Client: The target is Immunity protein 10 from Planctomycetia. The site spans a set of strands and neighboring loops and helices, mixing acidic side chains with aromatic and aliphatic ones. The binder is a nanobody.

Target sequence: MRISFRATQSFSESDDEVVSAGVATGDDWDDAGGGYLIFARNADPSLPLEEWEQDGLHFEYKDQLYGDYGLVAACRLGSDRLSVNLSRPIDELAGVEGFDVALSIDDESYENLREGLLRIFQGTRASLTIE

Starting nanobody: QVQLVETGGGLVQAGGSLRLSCAASGNISNIRYTGWYRQAPGKQRELVAAINNGGSTNYADSVQGRFTISRDNAKNAVYLQMNSLTPEDTAVYFCNAALTWFRIRHGKSPYWGQGTQVTVSS

Folding the sequences together gives this model.
């Protein structure tokens, strides 16, 4: 099964520690009826990875406590959608194979998201396709 | 399993100083940002200051120049030095921590302390 929602917000943020990017349903994103996806990695990709960091790509949906490394097989970014295929099950989300997010965001937000995802996915085992 | 424990709150006269401490224990591997929020009676919780594991900081405009956030990596502890306190700084101060800045700046962190009361008398 695949989880779907419509995002009206996106972000791309970085500092000397973390690069992160994501999409969210709006101000309600962390509420029971809301949704979001967050991707993150170390800002310096040359730093050694701990074993639990796998390829360095952290992904979360719904709750950081259910997020983990090594969850993403593929991500596709189109002009009005973002899709994610999982490489393995999320224990708390039995039967979920991926996510389909409709994007209702402005052009600047889209470009920032695209640049953030390109940076986050660089050198990981997960594929990123910009359509 | 992360525990955040705040200490250092109390009663202080206007113009005085307090230093808050936030100690983290447990599996801290997914913490890269630690921050302080405060909530005054009848008000919404607001971000005061935050620091990442590398030492970069963020401050609310209302505390810039008066408050300093810092960290001690060896102790897994974060401190908030509060100077030139005024009655408007009276609040419960909460430590919080997350993997991303997005969670900190929205006040939606997975880990929160129980809070410590700061009361500034005139």
């Amino acid at each position: 099964m695949r989880i779907s929602f419509r995002a009206t917000q996106s972000f791309s943020e970085s500092d000397d520690e973390v690069v992160s990017a994501g999409v969210a349903t709006g101000d309600d994103w962390d509420d029971a009826g809301g949704g979001y996806l967050i991707f993150a990695r170390n800002a310096d990709p040359s730093l050694p990875l701990e074993e639990w960091e796998q390829d360095g790509l952290h992904f979360e949906y719904k709750d950081q406590l259910y997020g983990d490394y090594g969850l993403v097989a593929a991500c596709r970014l189109g002009s009005d959608r973002l899709s994610v295929n999982l490489s393995r099950p999320i224990d708390e989300l039995a039967g979920v194979e991926g996510f389909d997010v409709a994007l209702s965001i402005d052009d600047e937000s889209y470009e920032n998201l695209r640049e953030g995802l390109l940076r986050i996915f660089q050198g990981t085992r997960a594929s990123l396709t910009i359509e | 399993q992360v525990q955040l424990v705040e200490t250092g709150g109390g009663l202080v006269q206007a113009g005085g100083s307090l230093r808050l401490s936030c100690a983290a224990s447990g599996n801290i591997s997914n913490i890269r940002y630690t921050g302080w929020y405060r909530q005054a009676p009848g008000k919404q919780r607001e971000l005061v200051a935050a620091i990442n594991n590398g030492g970069s900081t963020n401050y609310a405009d209302s505390v810039q120049g008066r408050f300093t956030i810092s960290r001690d990596n060896a102790k897994n502890a974060v401190y908030l030095q509060m100077n030139s306190l005024t009655p408007e700084d009276t609040a419960v101060y909460f430590c919080n921590a997350a993997l991303t800045w997005f969670r900190i700046r929205h006040g939606k962190s997975p880990y929160w302390g129980q809070g410590t009361q700061v009361t500034v008398s005139s």

How should I read the comparisons?

Consultant: Both the structures and the binding outcomes are computed predictions, not measured in any experiment. Numbering runs sequentially along each chain, without an antibody scheme. Every mutation is in the binder, and each candidate is built on, and compared with, the best design so far.

Client: Take R103->Q in CDR3. The arginine forms salt bridges with target D30 and E60, hydrogen-bonds to Y36 and rests against Q64. What happens?

Consultant: The candidate scores below the starting design. Glutamine hydrogen-bonds to target E60 and touches I38, while binder K108 picks up a salt bridge to target D30. A neutral, polar side chain probably gives up the arginine's charge pairing without offering enough in exchange.

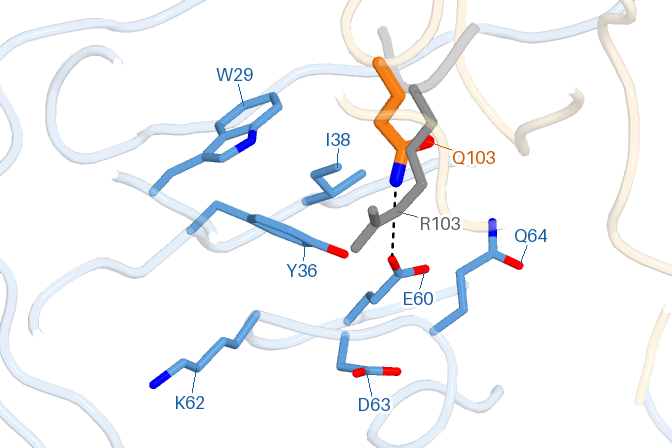
R103->Q near target Y36, I38 and E60, with the old side chain gray, the new one orange and target residues blue. In every panel, a dashed line is a polar contact in that particular model; some don't hold up in repeat predictions, and the text doesn't count them.

Client: Binder R105, also in CDR3, lies against target E13 and forms a salt bridge with it. How does R105->W fare?

Consultant: Predicted affinity decreases sharply. Tryptophan finds no lasting contact, and binder R103 loses its salt bridge to target D30. The aromatic ring apparently cannot stand in for a positive charge beside this glutamate.

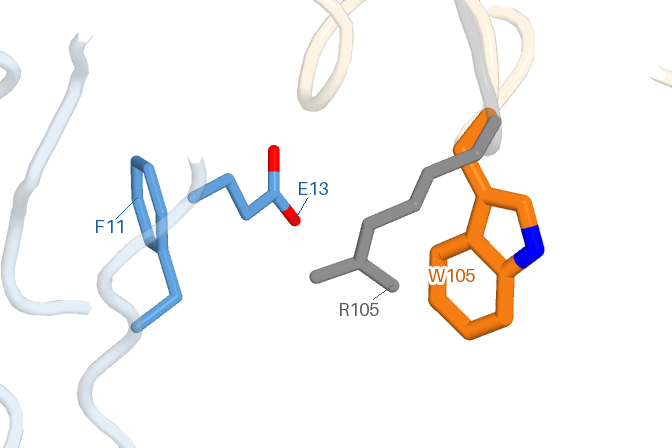
R105->W beside target F11 and E13.

Client: In CDR2, the backbone of G54 hydrogen-bonds to target E17. What about G54->K?

Consultant: It ranks far lower, and the complex has no reliable predicted arrangement. Lysine might seem suited to an acidic loop, but a long side chain may not fit where the backbone comes so close to the target.

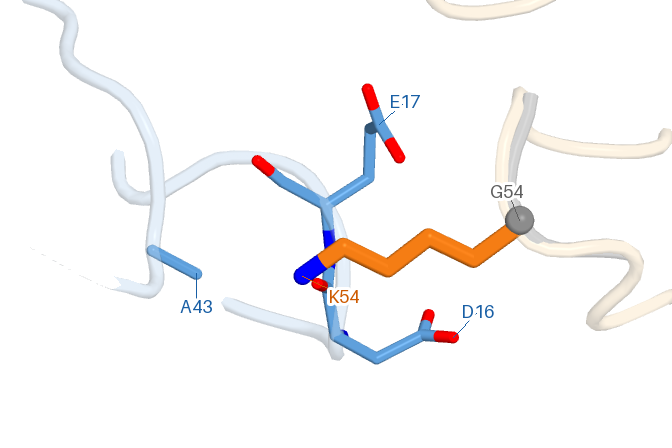
G54->K overlaid on the earlier design's pose, with target D16, E17 and A43.

Client: N30 in CDR1 makes a backbone hydrogen bond to target Q64. What does N30->I do?

Consultant: Predicted affinity decreases. Isoleucine leans against target W52, but the bond to Q64 disappears, as does one between binder R32 and target N42. Even a backbone bond can depend on the side chain, perhaps because it influences how the loop sits.

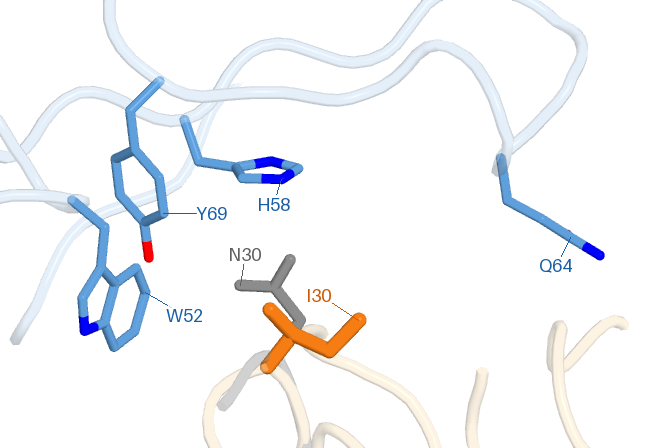
N30->I among target W52, H58, Q64 and Y69.

Client: A98 in CDR3 only grazes target Q64. How does A98->Q compare?

Consultant: It scores far below the best design so far. The binder's placement becomes uncertain, so no contacts explain the result. One possibility is that a position with little direct contact still needs to be small to accommodate the loop.

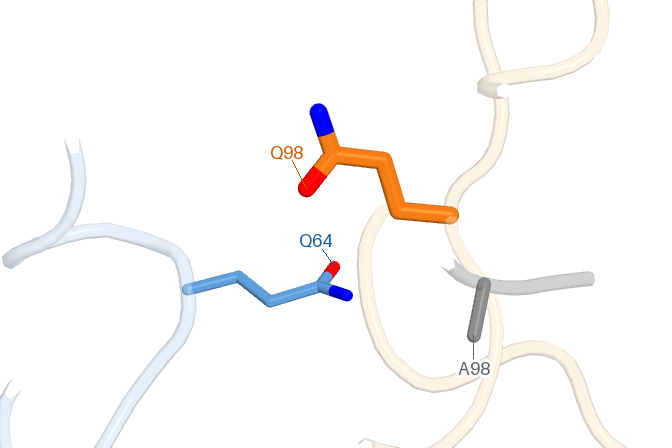
A98->Q next to target Q64.

Client: And G54->N, at the glycine whose backbone bonds to target E17?

Consultant: This candidate ranks much lower, with no dependable binding geometry. Asparagine often tolerates the backbone angles that glycine adopts, so its result alongside lysine's suggests a shortage of room.

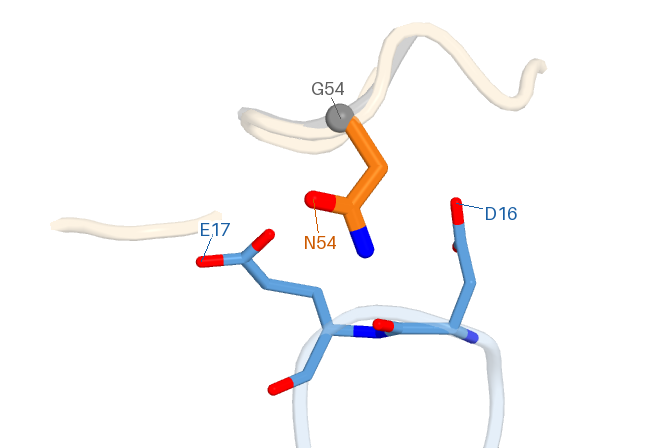
G54->N superimposed on the earlier design's pose, beside target D16 and E17.

Client: T100 in CDR3 sits against target S20. What follows from T100->H?

Consultant: A large decrease in predicted affinity, and the nanobody cannot be placed with confidence. Target S20 lies in a strand, and that surface may leave too little space for a ring in place of compact threonine.

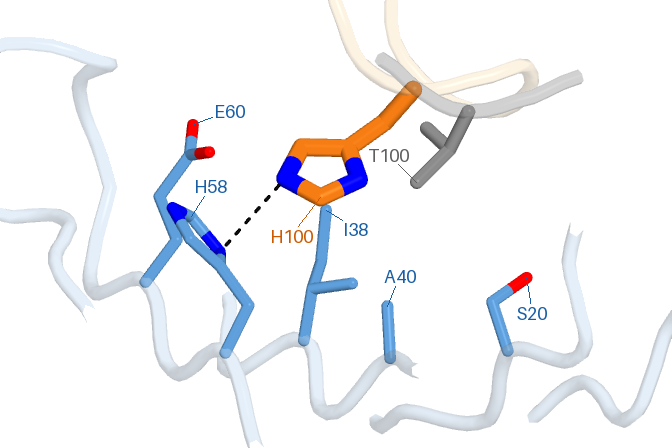
T100->H with target S20, I38, A40, H58 and E60.

Client: S29 in CDR1 touches target W52. Where does S29->D land?

Consultant: It ranks higher and becomes the best design so far, so D29 is carried forward. Aspartate still touches target W52, and binder N53 gains contact with target E17. That contact also appears with R103->Q and N30->I, however, so the contacts alone don't explain the gain.

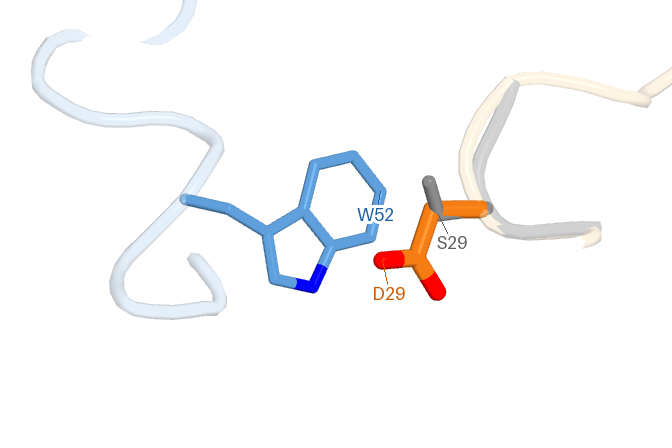
S29->D beside target W52.

Client: With D29 in place, binder G54 still bonds to target E17 through its backbone. What about G54->T?

Consultant: The candidate scores far below the best design so far. Threonine hydrogen-bonds to target D16, but the backbone bond to E17 is gone. Its branched side chain plausibly pushes the turn out of position.

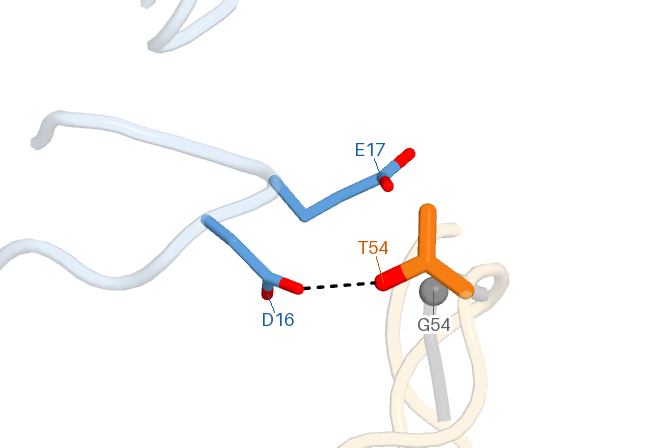
G54->T near target D16 and E17.

Client: P110 in CDR3 nestles against target Q64 and L65, both helical residues. How does P110->I do?

Consultant: Predicted affinity decreases steeply, and no trustworthy pose emerges. Both side chains are nonpolar, but proline also restrains the backbone, which may be what holds this end of CDR3 against the helix.

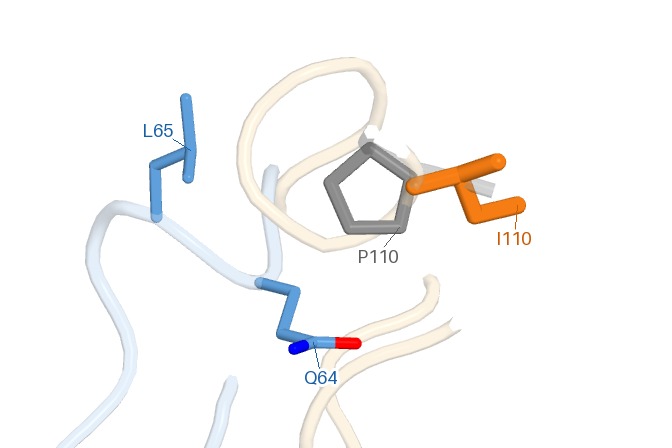
P110->I laid over the earlier design's pose, with target Q64 and L65.

Client: What does G54->A do, given that glycine's backbone bond to target E17?

Consultant: The ranking is essentially unchanged, and glycine stays. Alanine preserves the backbone bond. Together with lysine, asparagine and threonine, this suggests that the position has room for a methyl group and little more.

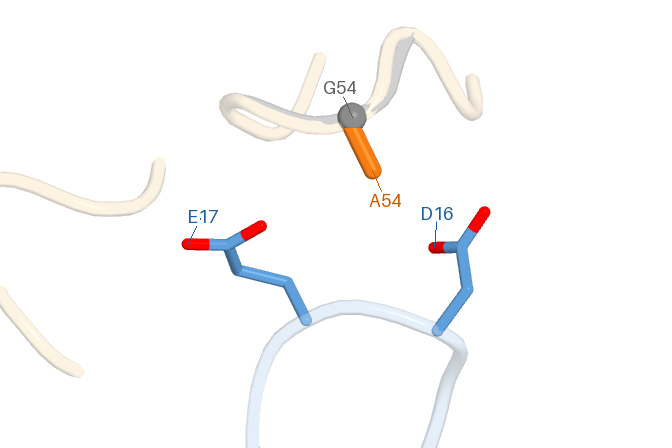
G54->A alongside target D16 and E17.

Client: R32 in CDR1 forms salt bridges with target E17 and E53 and lies against E17 and V18. What is the prediction for R32->P?

Consultant: It ranks far lower, leaving the binding mode unresolved. Proline has neither the charge nor the reach to link those glutamates, and it may also distort CDR1. This mutation cannot separate those effects.

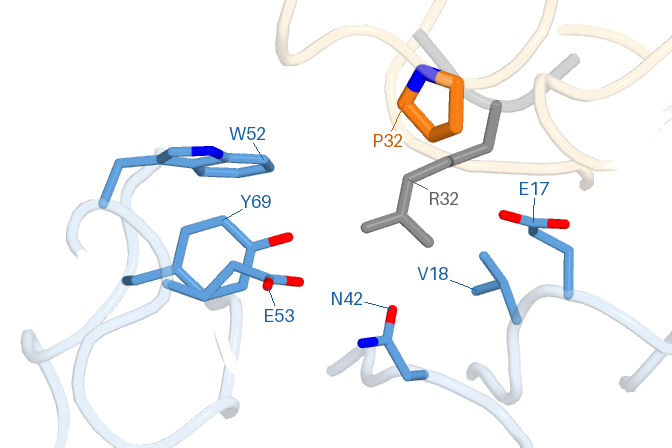
R32->P among target E17, V18, N42 and E53.

Client: K108 in CDR3 contacts target W29 and D30. How about K108->R?

Consultant: It scores well below the best design so far, a large drop despite the conserved charge. Arginine touches the same residues, but packing is lost between binder N53 and target E17, and between binder R105 and target E13. The broader tip may shift the binder, though the contacts hardly account for the size of the effect.

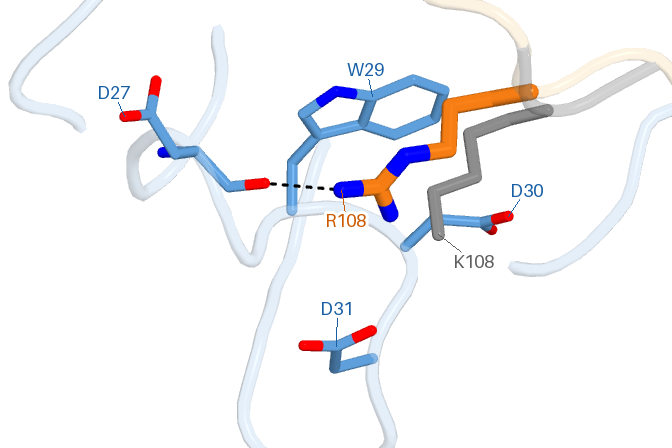
K108->R near target D27, W29, D30 and D31.

Client: N52 in CDR2 hydrogen-bonds to target D15 and D16 and touches E17. What comes of N52->H?

Consultant: Predicted affinity decreases greatly, with no convincing placement of the binder. Asparagine's small amide seems closely matched to this acidic loop, and a bulkier ring probably cannot reproduce its hydrogen bonds.

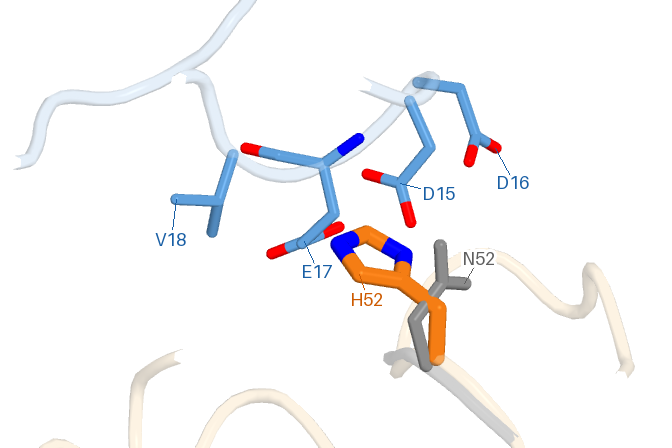
N52->H overlaid on the earlier design's pose, with target D15, D16, E17 and V18.

Client: In the best design so far, binder R103 hydrogen-bonds to target Y36, pairs with E60 and touches Q64. What about R103->I?

Consultant: Predicted affinity increases, and I103 is carried forward with D29. Isoleucine settles against target Y36 and I38. The gain comes despite losing the E60 salt bridge and some packing by binder R105 and K108. Nonpolar contact with these strands likely repays the lost charge in a way that polar glutamine does not, although glutamine is assessed without D29.

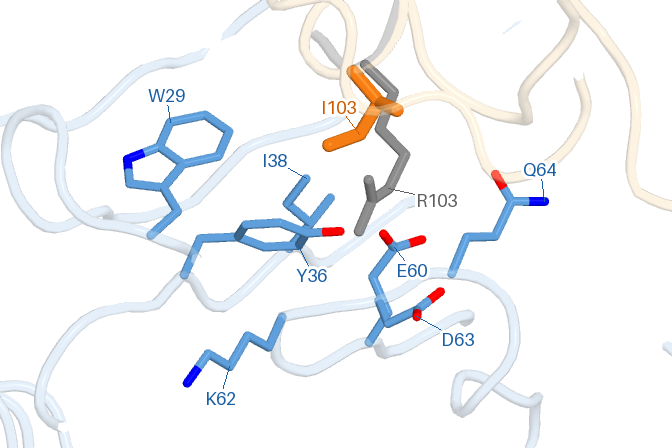
R103->I among target W29, Y36, I38 and E60.

Client: Next to it in the binder, F102 fits against target F11, W29 and I38, with a backbone hydrogen bond to E13. How does F102->L rank?

Consultant: Far lower. Leucine touches target F11, E13 and I38 but loses W29 and the backbone bond, and binder K108 loses its salt bridge to target D30. Being hydrophobic seems insufficient here, where the broad, flat ring probably helps span the target's aromatic residues.

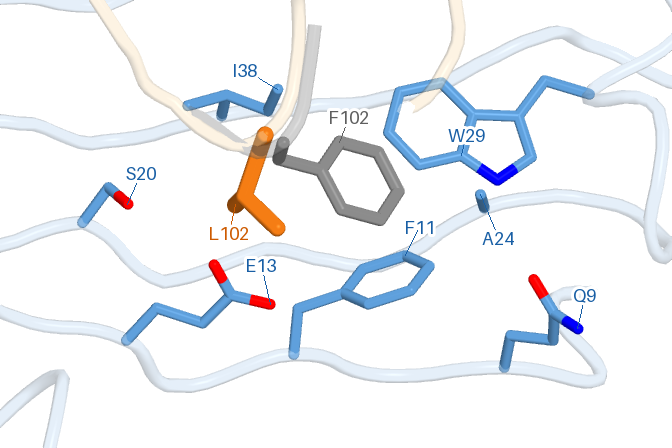
F102->L with target F11, E13, W29 and I38.

Client: Binder D29 rests against target W52. What does D29->L change?

Consultant: The candidate scores far below the best design so far. Leucine still meets target W52, but binder N30 and P110 lose contacts with target Q64, and binder S56 loses its hydrogen bond to target D16. Since serine, aspartate and leucine all touch the tryptophan, the difference may lie in how each seats the surrounding loops.

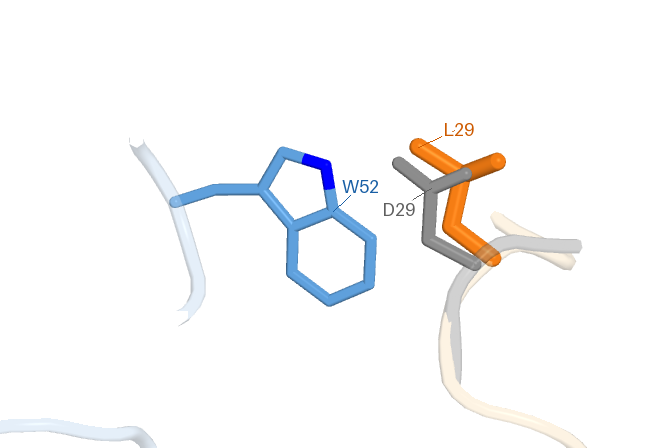
D29->L next to target W52.

Client: Binder R105 still has its salt bridge to target E13. What happens with R105->N?

Consultant: It ranks lower, so arginine stays. Asparagine makes no persistent contact with the target. As with tryptophan, the likely cost is the loss of a long, positively charged side chain that reaches the glutamate.

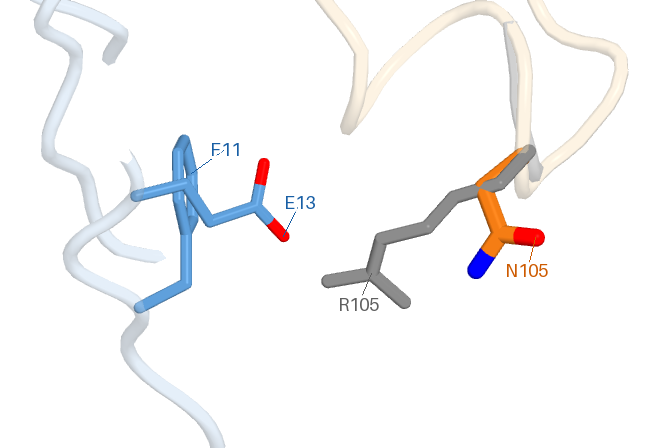
R105->N near target F11 and E13.

Client: Which design is best overall?

Consultant: The one carrying S29->D and R103->I. It ranks far higher than the starting nanobody, and its interface is predicted with confidence.

Its sequence is: QVQLVETGGGLVQAGGSLRLSCAASGNIDNIRYTGWYRQAPGKQRELVAAINNGGSTNYADSVQGRFTISRDNAKNAVYLQMNSLTPEDTAVYFCNAALTWFIIRHGKSPYWGQGTQVTVSS

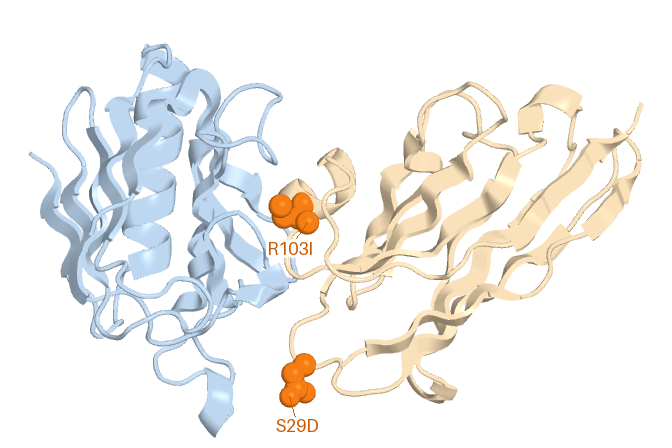
The whole final complex, with the target pale blue, the binder pale orange and the side chains from S29->D and R103->I as orange spheres.

Client: So what does this target want from a binder?

Consultant: The predictions favor nonpolar CDR3 side chains against the strands: an aromatic ring at binder 102 for target F11, W29 and I38, and isoleucine at 103 for target Y36 and I38. Around them, they favor positive charges that reach particular acids, with binder R32 meeting target E17 and E53, binder R105 meeting target E13, and binder K108 meeting target D30. Lysine is preferred to arginine at 108.

Against the target's acidic loop from D15 to E17, they favor a compact, hydrogen-bonding CDR2, with asparagine at 52 and glycine or alanine at 54. Near target W52, Q64 and L65, the preferred binder residues are aspartate at 29, asparagine at 30 and proline at 110.

They disfavor bulky replacements at binder 52, 54, 98 and 100, aliphatic ones at 29 and 30, and loss of the charge at 32 or 105. Even swaps that look conservative, such as F102->L and K108->R, carry large predicted costs, so shape appears to matter here along with chemical class.